# Nanobody mutations against a Chloroflexota RidA family protein

The target is a RidA family protein from Chloroflexota.

Target sequence: MAKEVVAGNPGAPFAKAIKINGLMFTSGNCAAGDGIQAQTRQVLSNLEEILQAEGSSLKDVVKATVYLTNMADFSAMNETYVEIFGDDRPARTTVGVKELARDDFLIEIDLVVAL

Starting nanobody, numbered sequentially along the chain: QVQLQESGGGLVQAGGSLRLSCAASGSISSNNYMGWYRQAPGKQREFVAISLEGGTNYAGSVKGRFTISRDNAKNTVYLQMNSLEPEDTAVYYCNVLKDGKLYWGQGTQVTVSA

This is the structural model for those sequences.
Amino acid sequence: MAKEVVAGNPGAPFAKAIKINGLMFTSGNCAAGDGIQAQTRQVLSNLEEILQAEGSSLKDVVKATVYLTNMADFSAMNETYVEIFGDDRPARTTVGVKELARDDFLIEIDLVVAL
Amino acid sequence: QVQLQESGGGLVQAGGSLRLSCAASGSISSNNYMGWYRQAPGKQREFVAISLEGGTNYAGSVKGRFTISRDNAKNTVYLQMNSLEPEDTAVYYCNVLKDGKLYWGQGTQVTVSA
């Protein structure tokens, strides 16, 4: 089936998301913020805005992939993550990575969403 | 800058109800999450409830008894607290995340007597 592109900002080298076969795959999202909990909340808020614009919500997420630059942040990230996902928790992968696109980013998240 | 002001706390007997309000000054929108947290004496501040753009979530200890709601036109979030227990005694804080920064109110005291 043909893919549907949710376009990113002008000039961006990637789509905001791709829809195909009843699923939506978002690009990875990062956000500035003072520490892991502020960044986690901001990233998930930005992702929720993208989902809402496409007629979906965080409750429709089936897979989240979480990238951390420091695994010492795992517990604090989880605290904020579960506050936001509540009982509608998707499948999840969490991994530590050496670095993200900017050195002040502590976390990146991408989502797979059931439409 | 965002400033938050909580109100509606007080003394109530167990089984009673209170409604807290938190008014935000400054520019916020529906995608700026607002939440309630509480801190009992000698304990760490803990999550109570959060208002997302597409819904609400609660800590397990308050689910079914507390309800968060939001009036975006007034930049105000509410916490309706029913079936209050002495263990709910705490200072209640609201917060909002805007532009990567968490803003906190000064808190309102809720005291639940046996």
């Amino acid at each position: 089936m043909a893919k549907e592109v949710v376009a990113g900002n002008p000039g961006a080298p990637f789509a905001k998301a791709i829809k195909i076969n009843g699923l939506m795959f978002t690009s990875g999202n990062c956000a500035a913020g003072d520490g892991i909990q502020a960044q986690t909340r901001q990233v998930l808020s930005n992702l929720e805005e993208i989902l809402q614009a496409e007629g979906s919500s965080l409750k429709d997420v089936v897979k989240a992939t979480v990238y951390l630059t420091n695994m010492a942040d795992f517990s604090a990230m989880n605290e904020t993550y579960v506050e936001i996902f509540g009982d509608d928790r998707p499948a999840r992968t969490t991994v530590g990575v050496k670095e993200l696109a900017r050195d002040d980013f502590l976390i990146e998240i991408d989502l797979v969403v059931a439409l | 800058q965002v400033q938050l002001q909580e109100s509606g706390g007080g003394l109530v007997q167990a089984g009673g109800s209170l409604r807290l309000s938190c008014a935000a000054s400054g520019s916020i929108s529906s995608n700026n999450y607002m939440g309630w947290y509480r801190q009992a004496p000698g304990k760490q501040r803990e999550f109570v409830a959060i208002s997302l753009e597409g819904g609400t979530n609660y800590a397990g200890s308050v689910k079914g008894r507390f309800t968060i709601s939001r009036d975006n036109a007034k930049n105000t979030v509410y916490l309706q607290m029913n079936s209050l227990e002495p263990e709910d005694t705490a200072v209640y804080y609201c917060n909002v995340l805007k532009d990567g920064k968490l803003y906190w109110g000064q808190g309102t005291q809720v005291t639940v007597s046996a």

All structures and outcomes here are computed by a model, and none has been measured.

## L52P and K98P

The binder's L52, in CDR2, rests against target I84, while K98 in CDR3 has no lasting target contact. The double mutant is predicted to bind worse than the starting design, and the model cannot place it reliably. Proline restricts the backbone and removes an amide hydrogen, so either mutation could distort its loop.

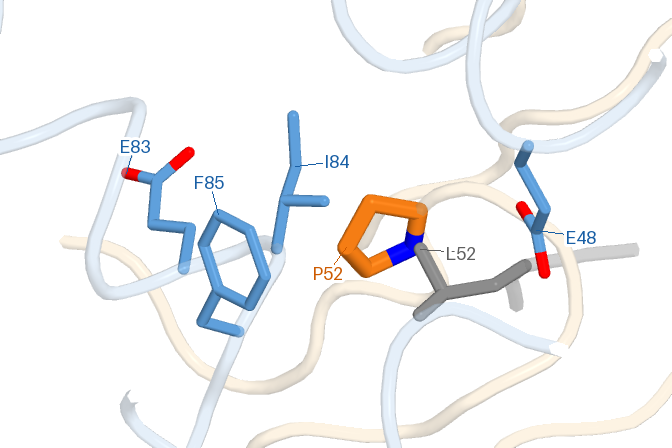
L52P overlaid on the earlier pose near target E48, E83 and I84, with the old side chain gray, the new one orange and target residues blue. Each close-up shows one of several predicted models, with close polar atoms joined by dashes; the text follows the consensus of the predictions, so the two can differ.

## L97F

In CDR3, L97 lies against the target's helical A38, R41 and Q42. Phenylalanine is expected to hurt. No dependable pose emerges, and the rigid ring may be too bulky this close to the helix.

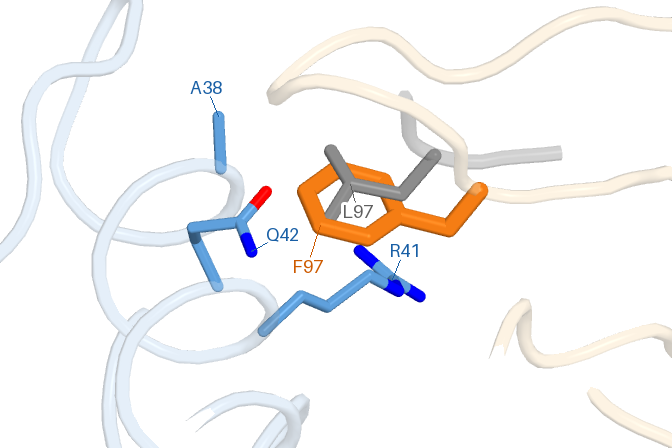
L97F beside target A38, R41 and Q42.

## G54Q

The backbone of G54, in CDR2, hydrogen-bonds to target E48. By the model, the glutamine mutant is less likely to bind. Its position is uncertain, but the loop may need glycine's flexibility to present that backbone.

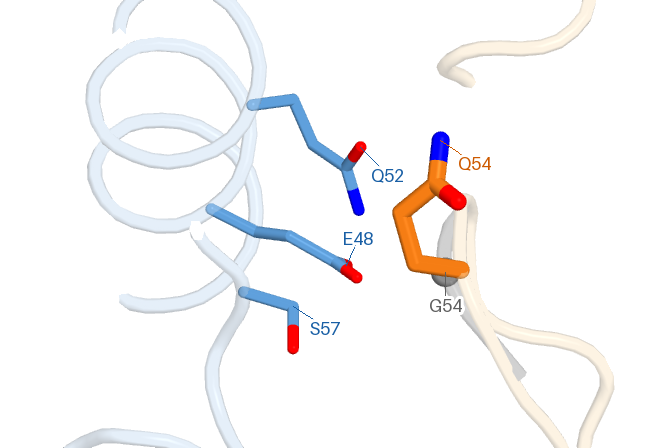
G54Q overlaid on the earlier pose near target E48, Q52 and S57.

## Y33R

Y33 in CDR1 nestles among target R41, S45, E48 and I84 and hydrogen-bonds to E48. Arginine is predicted to be deleterious, and the binder finds no settled pose. Although it could pair with E48, it gives up the ring and may repel R41.

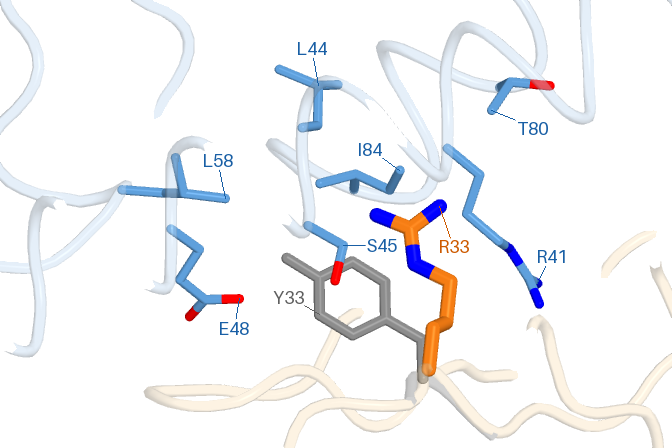
Y33R overlaid on the earlier pose near target R41, S45, E48 and I84.

## G100F

G100 in CDR3 uses its backbone to hydrogen-bond to the backbone of target D34 and to Q42. The model expects phenylalanine to hurt and offers no trustworthy complex. A large side chain may disturb this close approach.

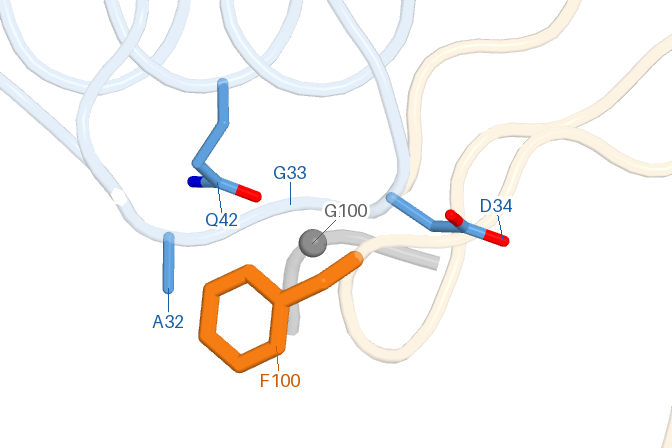
G100F beside target A32, G33, D34 and Q42.

## Y33W and G100D

This mutant changes both the ring bonded to target E48 and the glycine bonded to D34 and Q42. It is predicted to bind worse, with its placement unresolved. Tryptophan may fit poorly, or aspartate may repel D34; the two effects cannot be separated.

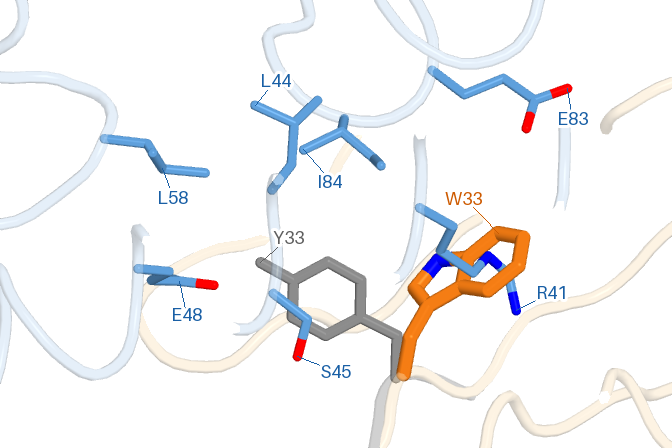
Y33W overlaid on the earlier pose near target R41, S45, E48 and I84.

## Y33F

Phenylalanine keeps the ring of Y33 but removes the hydroxyl that can bond to target E48. The mutation is predicted to be deleterious. No reliable pose remains, which suggests that a ring alone is insufficient.

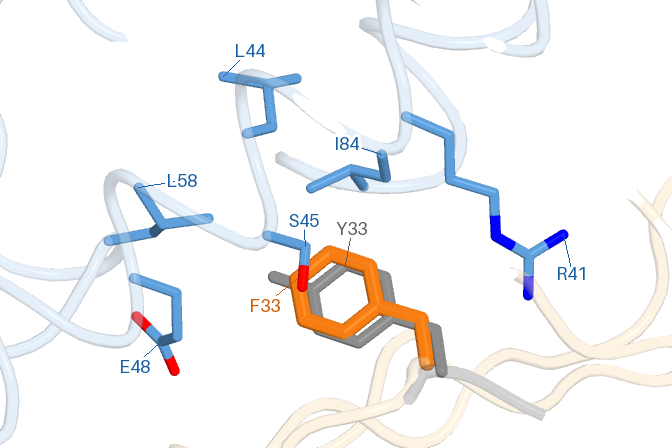
Y33F among target R41, L44, S45, E48 and I84.

## N31K

N31 in CDR1 hydrogen-bonds to target E49 and, through its backbone, to S45. With lysine, the design is predicted to bind far better and becomes the running best. K31 keeps the S45 bond, lies along E49 and forms a salt bridge with it, while binder Y33 gains a backbone bond to target R41. Charge pairing on this acidic stretch of helix is the likely reason.

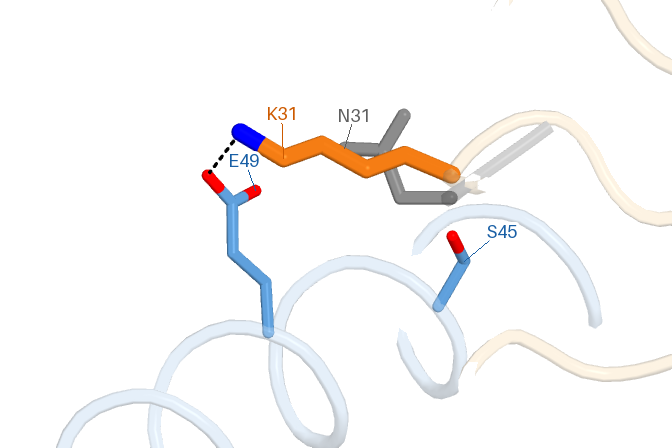
N31K beside target S45 and E49.

## L52Q and N95S

L52 touches target I84, and N95 in CDR3 hydrogen-bonds to target R41. This mutant is far less likely to bind than the running best, by the model, which cannot settle on a pose. Glutamine may suit the nonpolar I84 poorly, and serine may fall short of R41, but neither is tested alone.

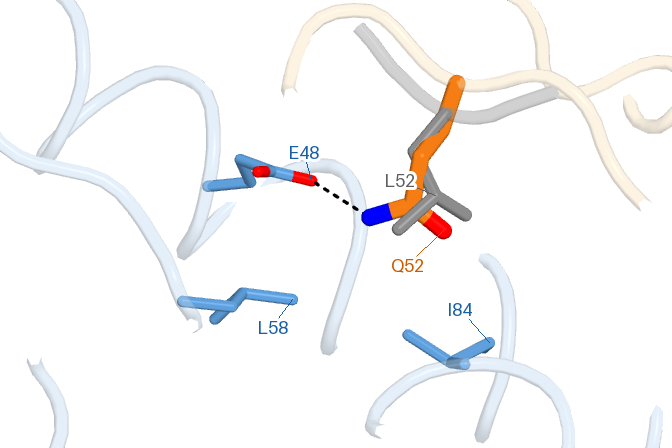
L52Q near target E48, L58 and I84.

## N57R and D99Y

N57 in CDR2 hydrogen-bonds to the backbone of target E83 and I84 and touches G86; D99 in CDR3 only grazes target Q42. Together the mutations are expected to hurt greatly, leaving no credible pose. Arginine may be too long to reproduce those backbone bonds, though the tyrosine could also be responsible.

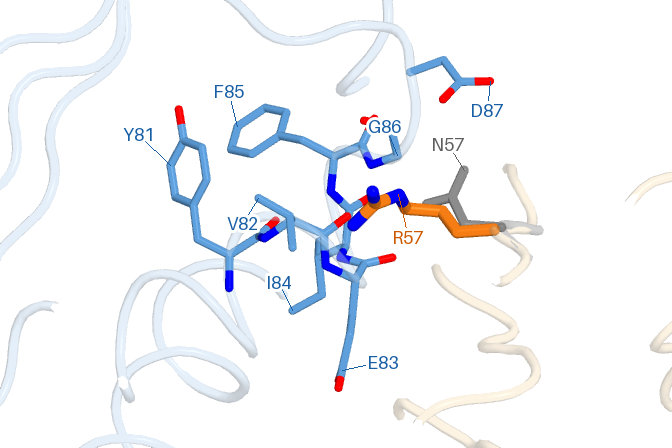
N57R overlaid on the earlier pose near target E83, I84, G86 and D87.

## E53I

E53 in CDR2 bonds to target E48 through its backbone, with the two negative side chains close together. Isoleucine is predicted to be beneficial and joins K31 in the running best. I53 retains the backbone bond and rests against E48 and E49. It probably relieves repulsion while covering the carbon portions of those glutamates.

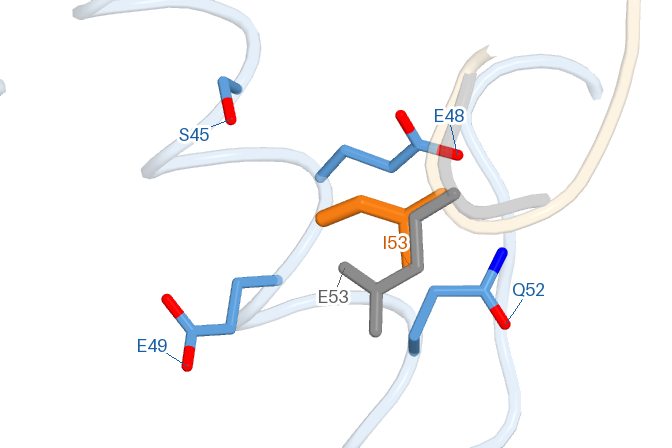
E53I beside target S45, E48, E49 and Q52.

## L52W

Tryptophan enlarges the CDR2 leucine that meets target I84. The mutant is predicted to bind far worse. W52 reaches target S45, E48 and L58 as well as I84, and binder I50 and I53 add contacts. However, K31 loses its S45 bond and its close fit against E49, and Y33 loses its backbone bond to R41. The ring seems to win its contacts by displacing CDR1.

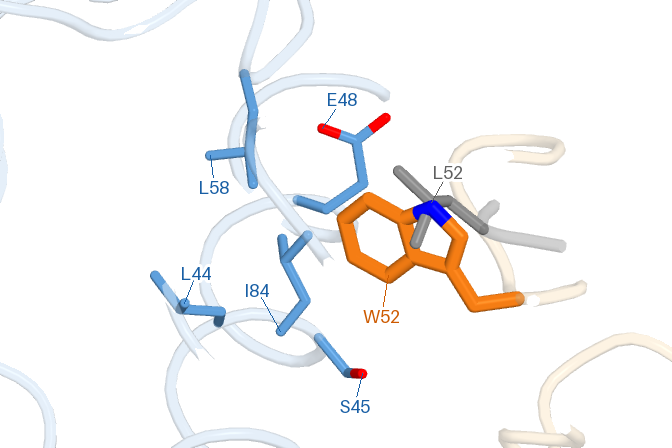
L52W among target L44, S45, E48, L58 and I84.

## K31R

K31 forms a salt bridge with target E49 and a backbone bond to S45. Arginine keeps the charge, and is expected to hurt. The salt bridge survives and binder L102 gains contact with target R41, but the S45 bond disappears. The broader side chain may shift the backbone, so charge alone is apparently not enough.

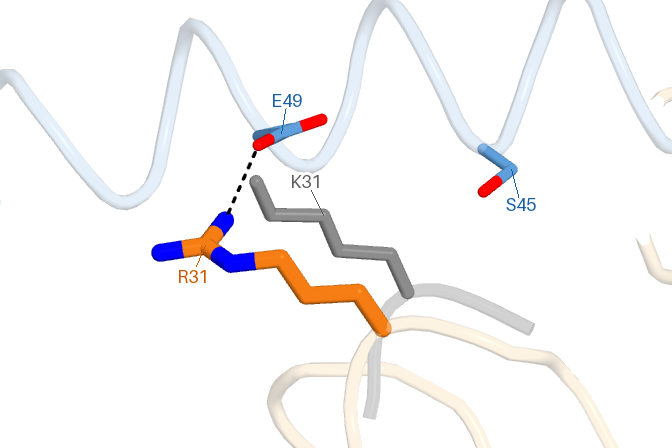
K31R beside target S45 and E49.

## N95W

N95 hydrogen-bonds to target R41. Tryptophan is predicted to be neutral and is not carried forward. W95 lies against R41 instead of bonding to it. Binder Y33 loses its R41 contacts but bonds to the S45 backbone, G100 and L102 gain contacts, and N57 leaves target G86. These gains and losses may simply cancel.

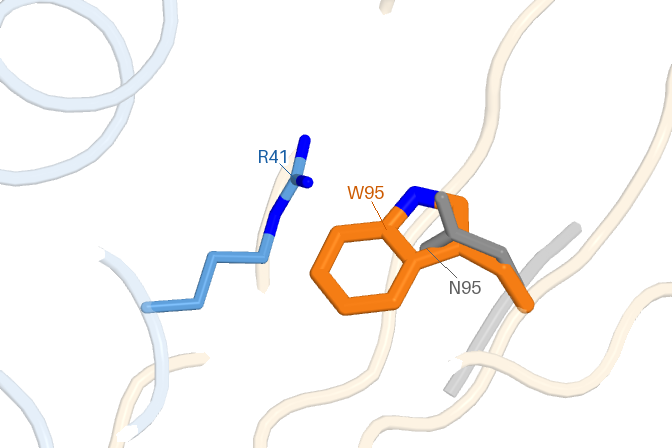
N95W beside target R41.

## Y33G

In the running best, Y33 touches target R41, S45 and I84 and hydrogen-bonds to E48, the L44 backbone and R41. By the model, glycine makes binding far less likely. G33 retains only its backbone bond to R41, and binder K31, Y37 and I53 lose bonds to S45, R41 and E48, respectively. The tyrosine appears to brace its neighbors too.

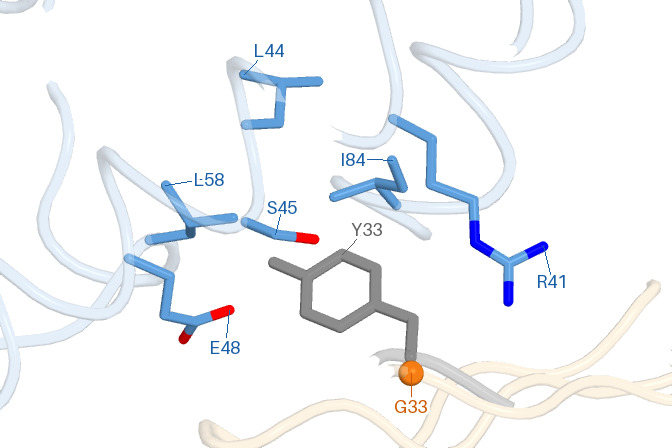
Y33G among target R41, L44, S45, E48 and I84.

## Y33W and V96F

Y33 sits between target R41, S45 and I84, while V96 in CDR3 just brushes R41. The pair is predicted to be strongly deleterious. W33 makes broad contact and still bonds to E48, whereas F96 has no persistent partner. CDR3 gains bonds to Q42, but binder K31 loses its S45 bond, L52 leaves I84, and N95 loses its R41 bond. The larger ring may crowd its neighbors, although V96F could share the blame.

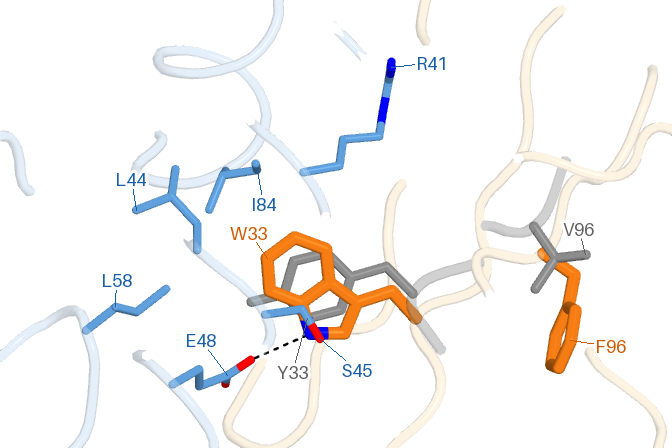
Y33W and V96F, with target R41, L44, S45, E48 and I84.

## L97T and K101H

In CDR3, L97 covers target A38, R41 and Q42, and K101 makes only glancing contact with target D34. This mutant is predicted to bind better and becomes the running best. T97 touches and hydrogen-bonds to R41, and H101 does the same with D34. Binder Y33 adds contact with L44, and G100 regains a backbone bond to Q42. Polar groups plausibly suit these charged partners, but neither mutation can be credited separately.

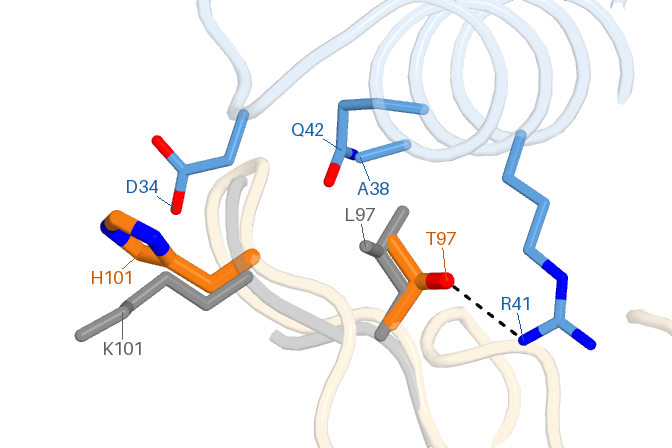
L97T and K101H beside target D34, A38, R41 and Q42.

## G100Y

G100 makes backbone bonds to target D34 and Q42. The model expects tyrosine to hurt. Y100 keeps the D34 bond and reaches target A32, but the Q42 bond goes, as does the contact between binder Y33 and target L44. As with phenylalanine, the ring probably disturbs a turn that suits glycine.

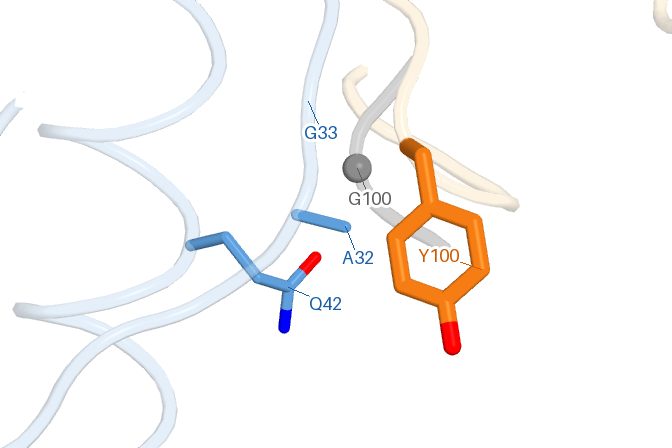
G100Y beside target A32, G33 and Q42.

## The final design

The best design overall carries N31K, E53I, L97T and K101H. It is predicted to bind far better than the start, and its interface is modelled with confidence.

Final sequence: QVQLQESGGGLVQAGGSLRLSCAASGSISSKNYMGWYRQAPGKQREFVAISLIGGTNYAGSVKGRFTISRDNAKNTVYLQMNSLEPEDTAVYYCNVTKDGHLYWGQGTQVTVSA

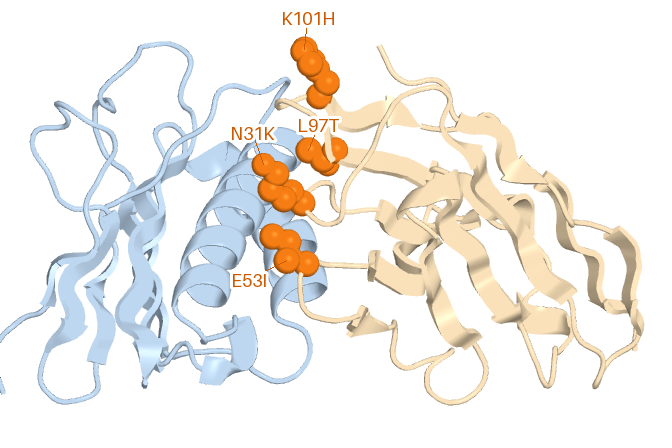
The final complex, with the target pale blue, the binder pale orange and the side chains that differ from the start as orange spheres.

## What this target wants

The predictions favor a binder centered on the target helix running from A38 to Q52. Binder Y33 anchors it, with a ring against R41, L44, S45 and I84 and a hydrogen bond to E48; every mutant replacing it fares worse. By the acidic E48 and E49, the model prefers lysine at binder position 31 and nonpolar isoleucine at 53.

In CDR3, it favors T97 and H101 together, bonding to target R41 and D34, while position 95 tolerates asparagine or tryptophan. Glycine is preferred at 54 and 100, where the backbone makes the bonds. Around target E83 to D87, keep binder L52 and N57, though N57 is only changed in a pair. Framework Y37, F47 and K63 also contact this region but are untested.

The predictions argue against a negative charge near target E48 and against large rings at binder positions 52, 97 and 100. Added contacts are not expected to help when they cost the existing fit along the helix.